A leucine near the end of a helix is the landmark of this site on the MPN domain-containing protein from Chloroflexales. It belongs to a hydrophobic patch bordered by charged side chains, and the binder is a helical miniprotein of 67 residues. All structures and outcomes here are computed, not measured: each effect comes from comparing predicted interfaces.

The target sequence is: MGEVPDDVQALIAFVAELLRPVQREQVRSPTDAAAYLMARMGLLEQDELWTMCLGTKNHMLKAHRVYQGSLNASMVRVVEVFREAIKLSAAAIIVCHNHSSGAVDASPEDVLVTRQIVEAGKLLDVCVLDHLILGKGKWLSMKEKGLGFSKS

The starting binder is: MNLREIKELAQEVAESESEALLERFVMEVQEGRRRGDFTSEELEEIIEIYLALLEIVRRAKERRRRQ

Computed backbone of the complex, before any changes:
Amino acid sequence: MGEVPDDVQALIAFVAELLRPVQREQVRSPTDAAAYLMARMGLLEQDELWTMCLGTKNHMLKAHRVYQGSLNASMVRVVEVFREAIKLSAAAIIVCHNHSSGAVDASPEDVLVTRQIVEAGKLLDVCVLDHLILGKGKWLSMKEKGLGFSKS
Amino acid sequence: MNLREIKELAQEVAESESEALLERFVMEVQEGRRRGDFTSEELEEIIEIYLALLEIVRRAKERRRRQ
């Protein structure tokens, strides 16, 4: 990489700071989570479901793949979504899956799975902060759209 | 409560189809978890039980609306 202009270097430093795993890995909004997960899932050729485990004050403890394949309520085991969160004593999780098609529209299966995950979170006193759908260069928050996160 | 007691409460929820008793089930699981009463494997089993109880109670509410 050759000489980078100062304004581009500032942008690179800003992005690097956003992606740093230390204190700046706090997830304060769905945008923070989407940025982190898009870097890891945005170009996947297959659909995957990931869980991001968060501690108190929303520091990221771990992000990991739970399931590979199109989201299907009969194939997604809610216990596996929470397995690492239980082990880590996470205070919260964010669930994320990508559509390799690039679209971000939530399917009926996405809504059904999300409702089950939210209910299991209530049982475990683990806050399910959001379920994100990642597409090609864009993402959707199911919580912001009121999908699967009905008034509890 | 230990796992055996939680399963006994789960049976009561299933038989009564009571939303209030299901809420008690949730409280007991949360309290037990704070005390360290359950292993990770036991909590996973409890999650599956809970989701089944939710469906039982949901279907019972649906039946009442049709009667």

That leucine is the target's Leu123, and the binder's second helix rests Val26 and Val29 on it. Further along that helix, Gln30 and Arg33 hydrogen-bond to the target backbone at Lys122 and Leu124, while Arg34 forms a salt bridge with the target's Asp125.

The binder's third helix lays Leu43, Ile47 and Leu51 across the target's Ile86, Val79, Leu124 and Val78. Its Glu44 and Glu48 pair with the target's Arg83 and Arg77, and its Tyr50 and Leu54 meet the target's Glu119. Each mutant is built on the current lead, initially this starting design, and compared with it.

## Edits across both contact helices

What happens with Gln30Thr, Arg33Ser, Leu43Met and Leu51Phe? The mutant ranks far worse, and no reliable complex is predicted. Threonine and serine may be too short to keep the hydrogen bonds to the target backbone, while the other edits reshape side chains resting on the target's Ile86 and Val78. The causes cannot be separated.

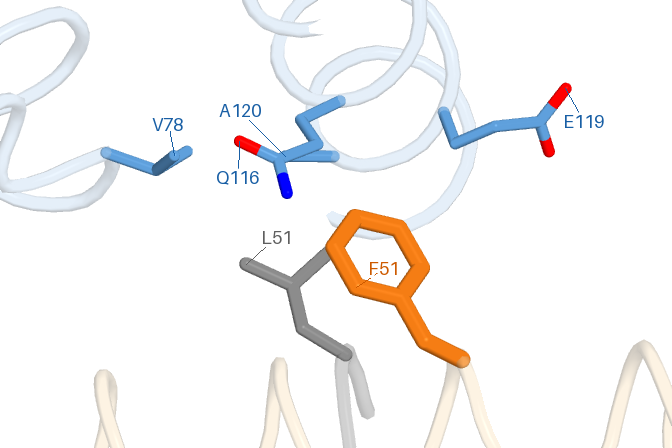
Leu51Phe is shown by the target's Val78, Gln116, Glu119 and Ala120, with the old side chain gray, the new one orange and target residues blue. These views use one predicted model apiece and draw its polar contacts as dashes; the text counts only contacts that most of the models share.

## Tyrosine and methionine

How do Phe25Tyr and Leu54Met fare? They rank worse. Tyr25 packs against the target's Leu123, which phenylalanine only grazed, and the binder's Ile47 now reaches it too. Met54 lies on the target's Glu119 as leucine did. These contacts do not explain the decline.

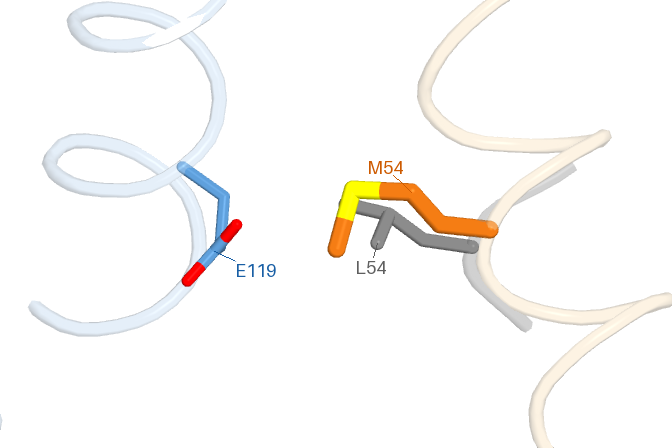
Leu54Met appears beside the target's Glu119.

## The second helix

What do Val26Leu and Arg33Asp do? The pair ranks far worse, leaving the binder's placement uncertain. Leucine adds bulk where valine met the target's Leu123. Aspartate is short and normally cannot donate a hydrogen bond, so it probably cannot replace arginine at the backbone of the target's Leu124.

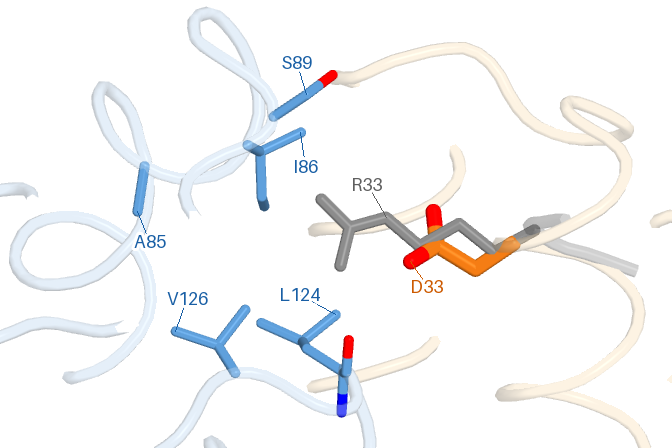
Arg33Asp is overlaid on the earlier pose, near the target's Ile86, Leu124 and Val126.

## Along the third helix

Where do Leu43Ile, Glu48Phe, Tyr50Arg and Leu54Val leave the design? It ranks far worse, with no trustworthy pose. Tyr50 both hydrogen-bonded to the target's Glu119 and packed on its Leu123. Arginine could pair with the glutamate but lacks the ring, one possible cost among several simultaneous changes.

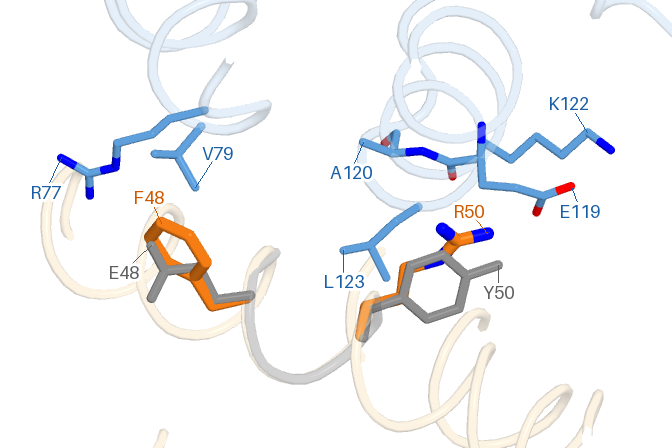
Glu48Phe and Tyr50Arg are laid onto the earlier pose, with the target's Arg77, Val79, Glu119 and Leu123.

## Aromatics at 43 and 44

What comes of Phe25Leu, Leu43Phe, Glu44Trp and Glu48Asn? This mutant ranks far worse and has no dependable docked structure. It removes the acids that paired with the target's Arg83 and Arg77. It also puts large rings where smaller side chains met the target's Ile86 and Val79, so crowding may contribute.

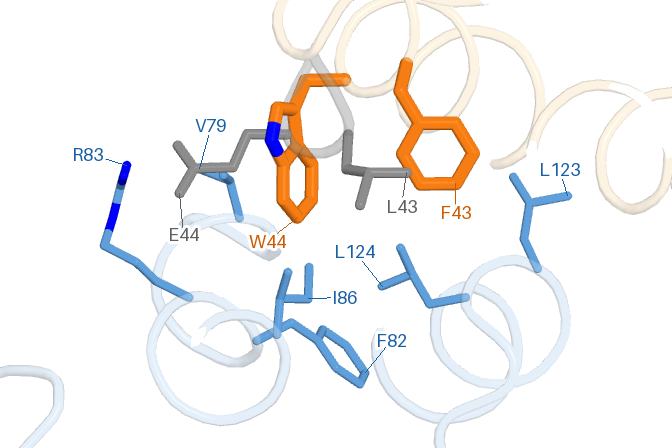
Glu44Trp and Leu43Phe are drawn with the target's Val79, Phe82, Arg83 and Ile86.

## An amide and an indole

How does the binder respond to Glu48Gln and Tyr50Trp? It ranks far worse, and the prediction cannot place it with confidence. Glutamine keeps the shape of Glu48 but drops the charge that attracted the target's Arg77. Tryptophan is bulkier than tyrosine and holds its donor elsewhere, which may suit the target's Glu119 poorly.

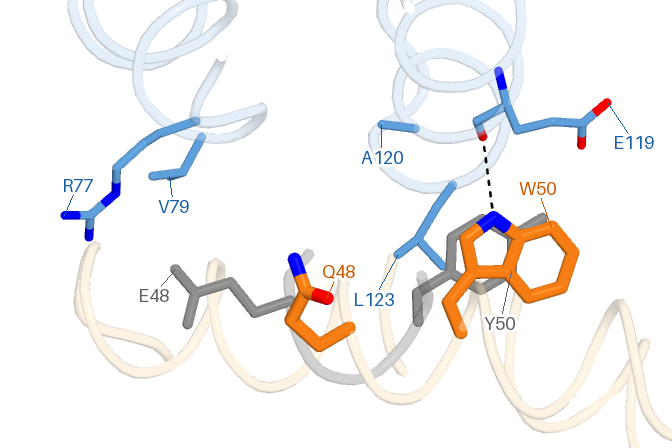
Tyr50Trp and Glu48Gln are seen with the target's Arg77, Val79, Glu119 and Leu123.

## From position 40 to 54

What follows from Ser40Phe, Glu44Gln, Tyr50Leu and Leu54His? The design ranks far worse, without a credible binding pose. Gln44 cannot form a salt bridge with the target's Arg83, and Leu50 has no hydroxyl for the target's Glu119. Either loss could matter, as could the new rings at 40 and 54.

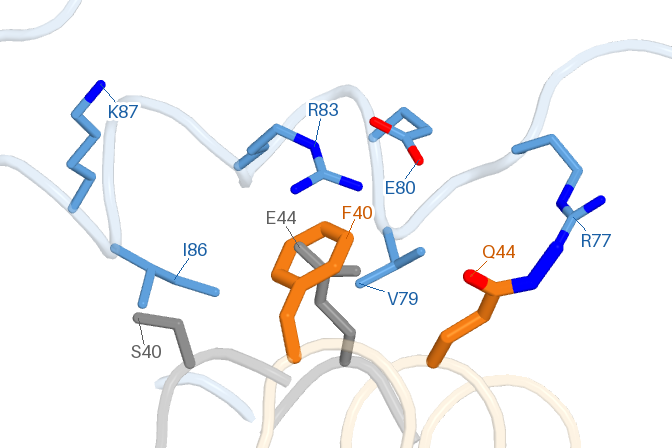
Glu44Gln and Ser40Phe are pictured near the target's Val79, Arg83, Ile86 and Lys87.

## A set of nonpolar replacements

What is the effect of Gln30Phe, Ile46Met, Tyr50Phe and Leu51Ala? Together they rank far worse, and no convincing complex emerges. The phenylalanines lack the polar groups that bonded to the target's Lys122 backbone and Glu119. Alanine probably also leaves a gap over the target's Val78, so this is no clean test of the tyrosine hydroxyl.

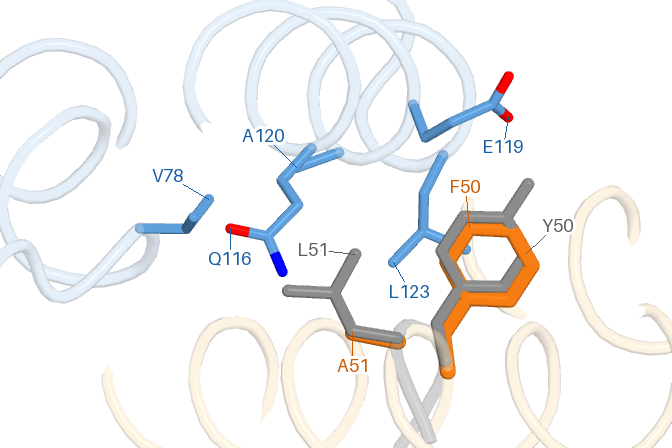
Tyr50Phe and Leu51Ala are superimposed on the earlier pose, by the target's Val78, Glu119 and Leu123.

## Threonine and lysine

How do Arg33Thr and Glu44Lys compare with the current lead? They rank far worse. Thr33 loses the backbone hydrogen bond and only brushes the target's Ile86 and Leu124. Lys44 packs on the target's Val76 and Val79, but its positive charge cannot pair with Arg83.

The binder's Leu43 and Ile47 lose contact with the target's Ile86 and Leu124, respectively. Its Glu48 leaves the target's Arg77 and joins Leu51 on the target's Met75, suggesting that the helix shifts.

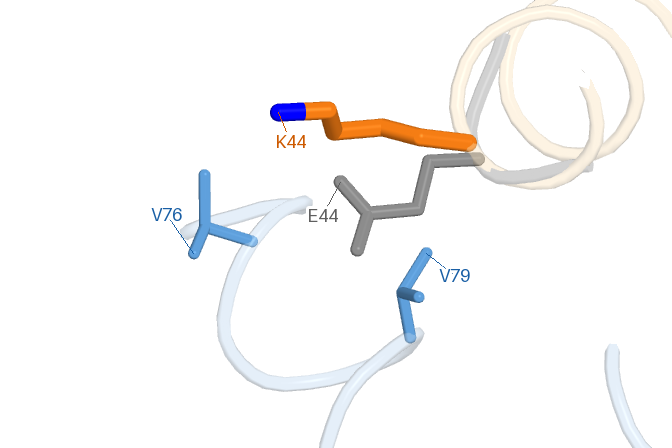
Glu44Lys is shown by the target's Val76 and Val79, with the old binder laid onto the new pose.

## The charged positions

What about Arg33Met, Arg34Lys, Glu44Gly and Glu48Leu? This combination ranks worse. Met33 trades a hydrogen bond for packing on the target's Ile86 and Leu124, and the salt bridges to its Asp125, Arg83 and Arg77 disappear.

The binder's Gln30 gains a bond to the target's Leu123 backbone, but Tyr50 loses its bond to the target's Glu119, and Leu43 and Leu51 lose their packing. The gains apparently cannot offset so broad a loss.

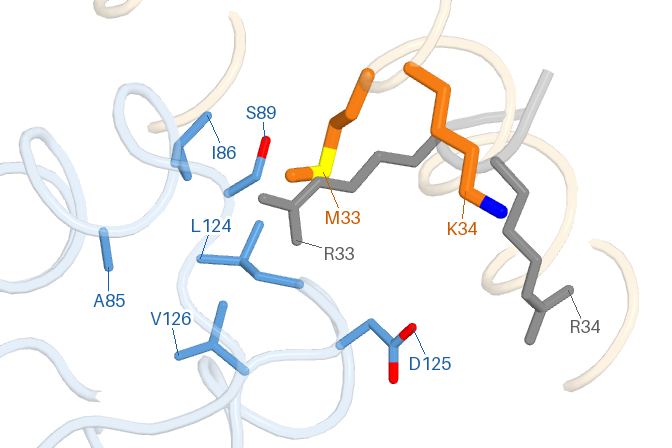
Arg33Met and Arg34Lys appear with the target's Ile86, Leu124 and Asp125.

## Redistributing bulk

What results from Arg33Tyr, Arg34Lys, Ile47Tyr and Leu51Ala? The mutant ranks far worse, its pose unresolved. Ile47 sat against the target's Val79 and Leu124, where tyrosine may be too large or polar. The arginine contacts and the leucine on the target's Val78 are altered too, so no single edit can be blamed.

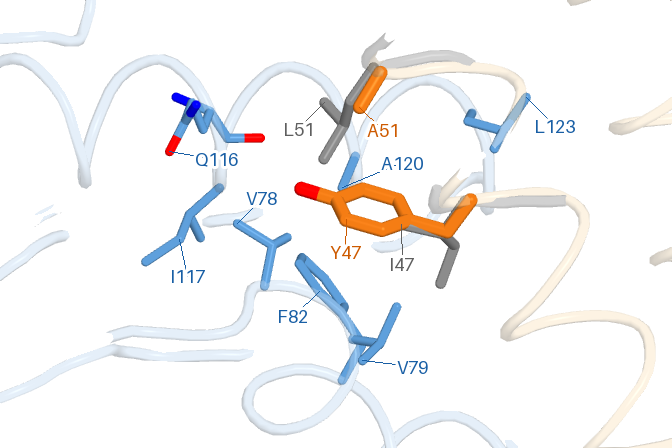
Ile47Tyr and Leu51Ala are placed on the earlier pose, near the target's Val78, Val79, Phe82 and Leu123.

## Positions 48 and 52

How does Glu48Leu do alongside Ala52Glu? The pair ranks better and becomes the current lead. Leu48 gives up the salt bridge to the target's Arg77 but still packs on Val79, a plausible partner for a nonpolar side chain. Position 52 has no steady target contact before or after.

The Arg77 bridge therefore looks dispensable. Neither edit earns the credit alone, and Glu48Leu also appeared in a mutant that ranked worse.

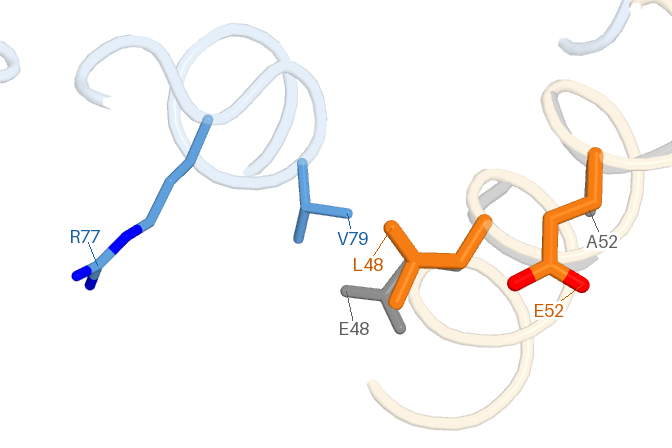
Glu48Leu and Ala52Glu are drawn with the target's Arg77 and Val79.

## Rings at 29 and 44

What do Val29Phe and Glu44Trp bring to the current lead? The result ranks far worse. Phe29 stays on the target's Leu123, and Trp44 spreads over its Val79, Phe82, Arg83 and Ile86, but the Arg83 salt bridge is gone. The binder's Phe25 and Leu43 lose their packing, although Gln30 and Ile47 gain contacts with the target's Leu123. The rings may be displacing their neighbours.

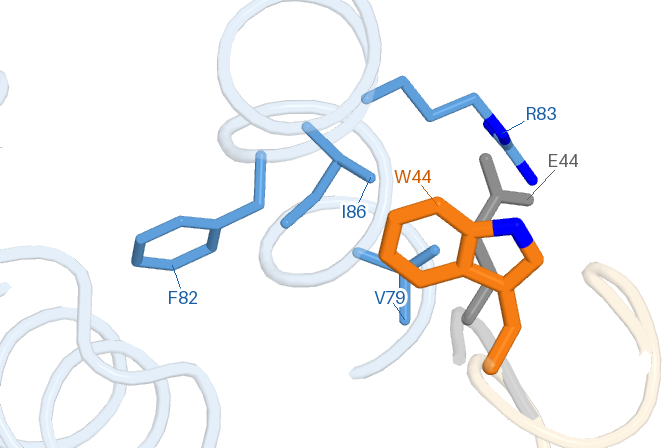
Glu44Trp is seen against the target's Val79, Phe82, Arg83 and Ile86.

## Tryptophan and lysine

How do Leu48Trp and Tyr50Lys turn out? They rank far worse, with no reliable arrangement of the chains. Tryptophan adds bulk over the target's Val79. Lysine complements the charge of the target's Glu119 but, like arginine earlier, may be a poor substitute for a ring on Leu123.

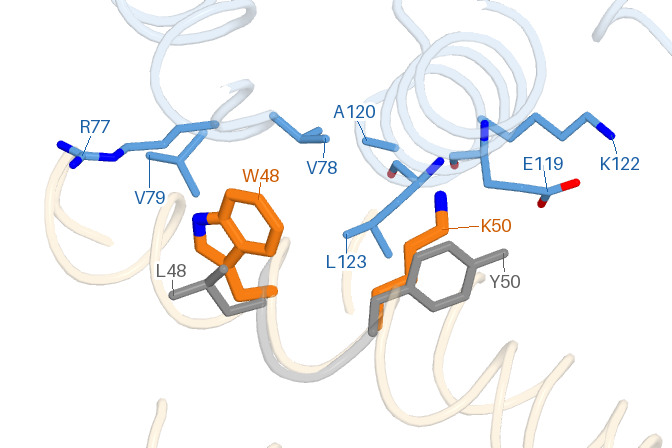
Tyr50Lys and Leu48Trp are overlaid on the earlier pose, beside the target's Val79, Glu119 and Leu123.

## Polar groups on the contact face

What happens under Phe25Tyr, Val26Gln, Tyr50Asp and Leu51Arg? The design ranks far worse, and its docking is uncertain. Asp50 would bring a negative charge toward the target's Glu119. Gln26 and Arg51 put polar groups where hydrocarbon met the target's Leu123 and Val78, probably another burden.

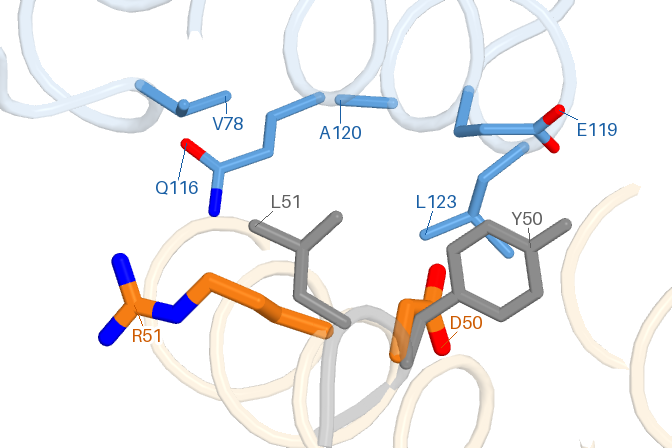
Tyr50Asp and Leu51Arg are set on the earlier pose, with the target's Val78, Gln116, Glu119 and Leu123.

## Around the periphery

How do Gln11Glu, Ser40Pro, Ile46Leu and Lys61Met fare? The mutant ranks far worse. Positions 11 and 61 make no steady target contact, and 40 and 46 touch only lightly. Yet the binder's Leu48 and Leu51 come off the target's Val79 and Val78, while Gln30, Arg33 and Ile47 gain packing around the target's Leu123 to Asp125. Proline may alter the start of the third helix, though that is only an inference.

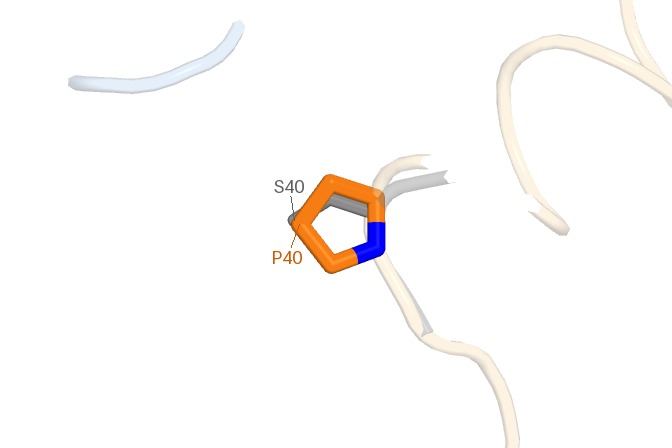
Ser40Pro is shown with the old binder laid onto the new pose and no target residue near enough to draw.

## Outer positions on each helix

What do Glu15Arg, Phe25Val, Glu31Arg and Ser40Asn produce? This mutant ranks better and takes over as the current lead. Asn40 packs on the target's Ile86, which serine only grazed, and the binder's Gln30 gains packing on the target's Asp125. Val25 gives up contact with the target's Leu123, and neither new arginine steadily touches the target. Closer packing at the edges may help, but no edit is isolated.

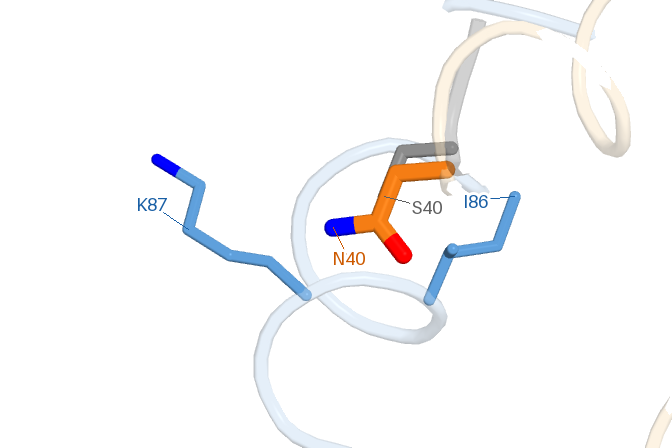
Ser40Asn appears next to the target's Ile86 and Lys87.

## What this target wants

That last mutant is the best design overall, ranking far better than the start, with a confidently predicted interface. It carries Glu48Leu and Ala52Glu, followed by Glu15Arg, Phe25Val, Glu31Arg and Ser40Asn.

Its sequence is: MNLREIKELAQEVARSESEALLERVVMEVQRGRRRGDFTNEELEEIILIYLELLEIVRRAKERRRRQ

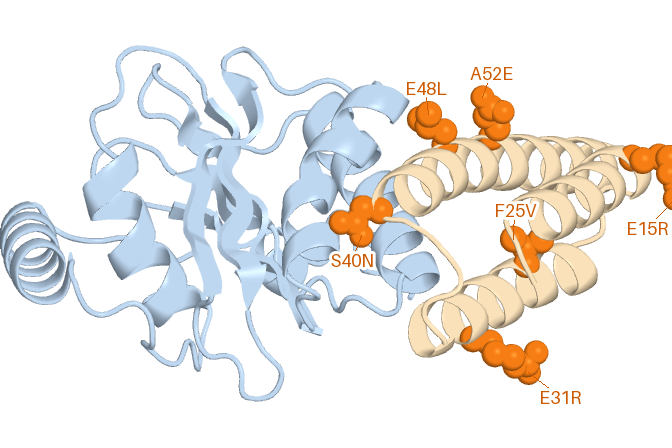
The final complex has the target in pale blue, the binder in pale orange and side chains that differ from the start as orange spheres.

The predictions favor medium-sized hydrophobic side chains across the patch. The binder's Val26, Val29 and Ile46 cover the target's Leu123, Leu43 meets its Ile86, and Ile47 spans its Val79 and Leu124. The binder's Leu48 and Leu51 lie on the target's Val79 and Val78, respectively, and both join Glu52 against its Met75.

They also favor keeping well-placed polar groups: Gln30 and Arg33 for the target backbone, Glu44 for the target's Arg83, and Tyr50 for its Glu119 and Leu123. Every mutant that replaces one of these ranks worse, though always alongside other edits. The salt bridge to the target's Arg77 and a ring at binder position 25 appear optional.

The changes to avoid, by these predictions, are new aromatic bulk at 29, 43, 44 or 47, charge or lost volume at 51, and possibly proline at 40. Extra packing does not appear to compensate for losing the polar contacts that hold the helices in place.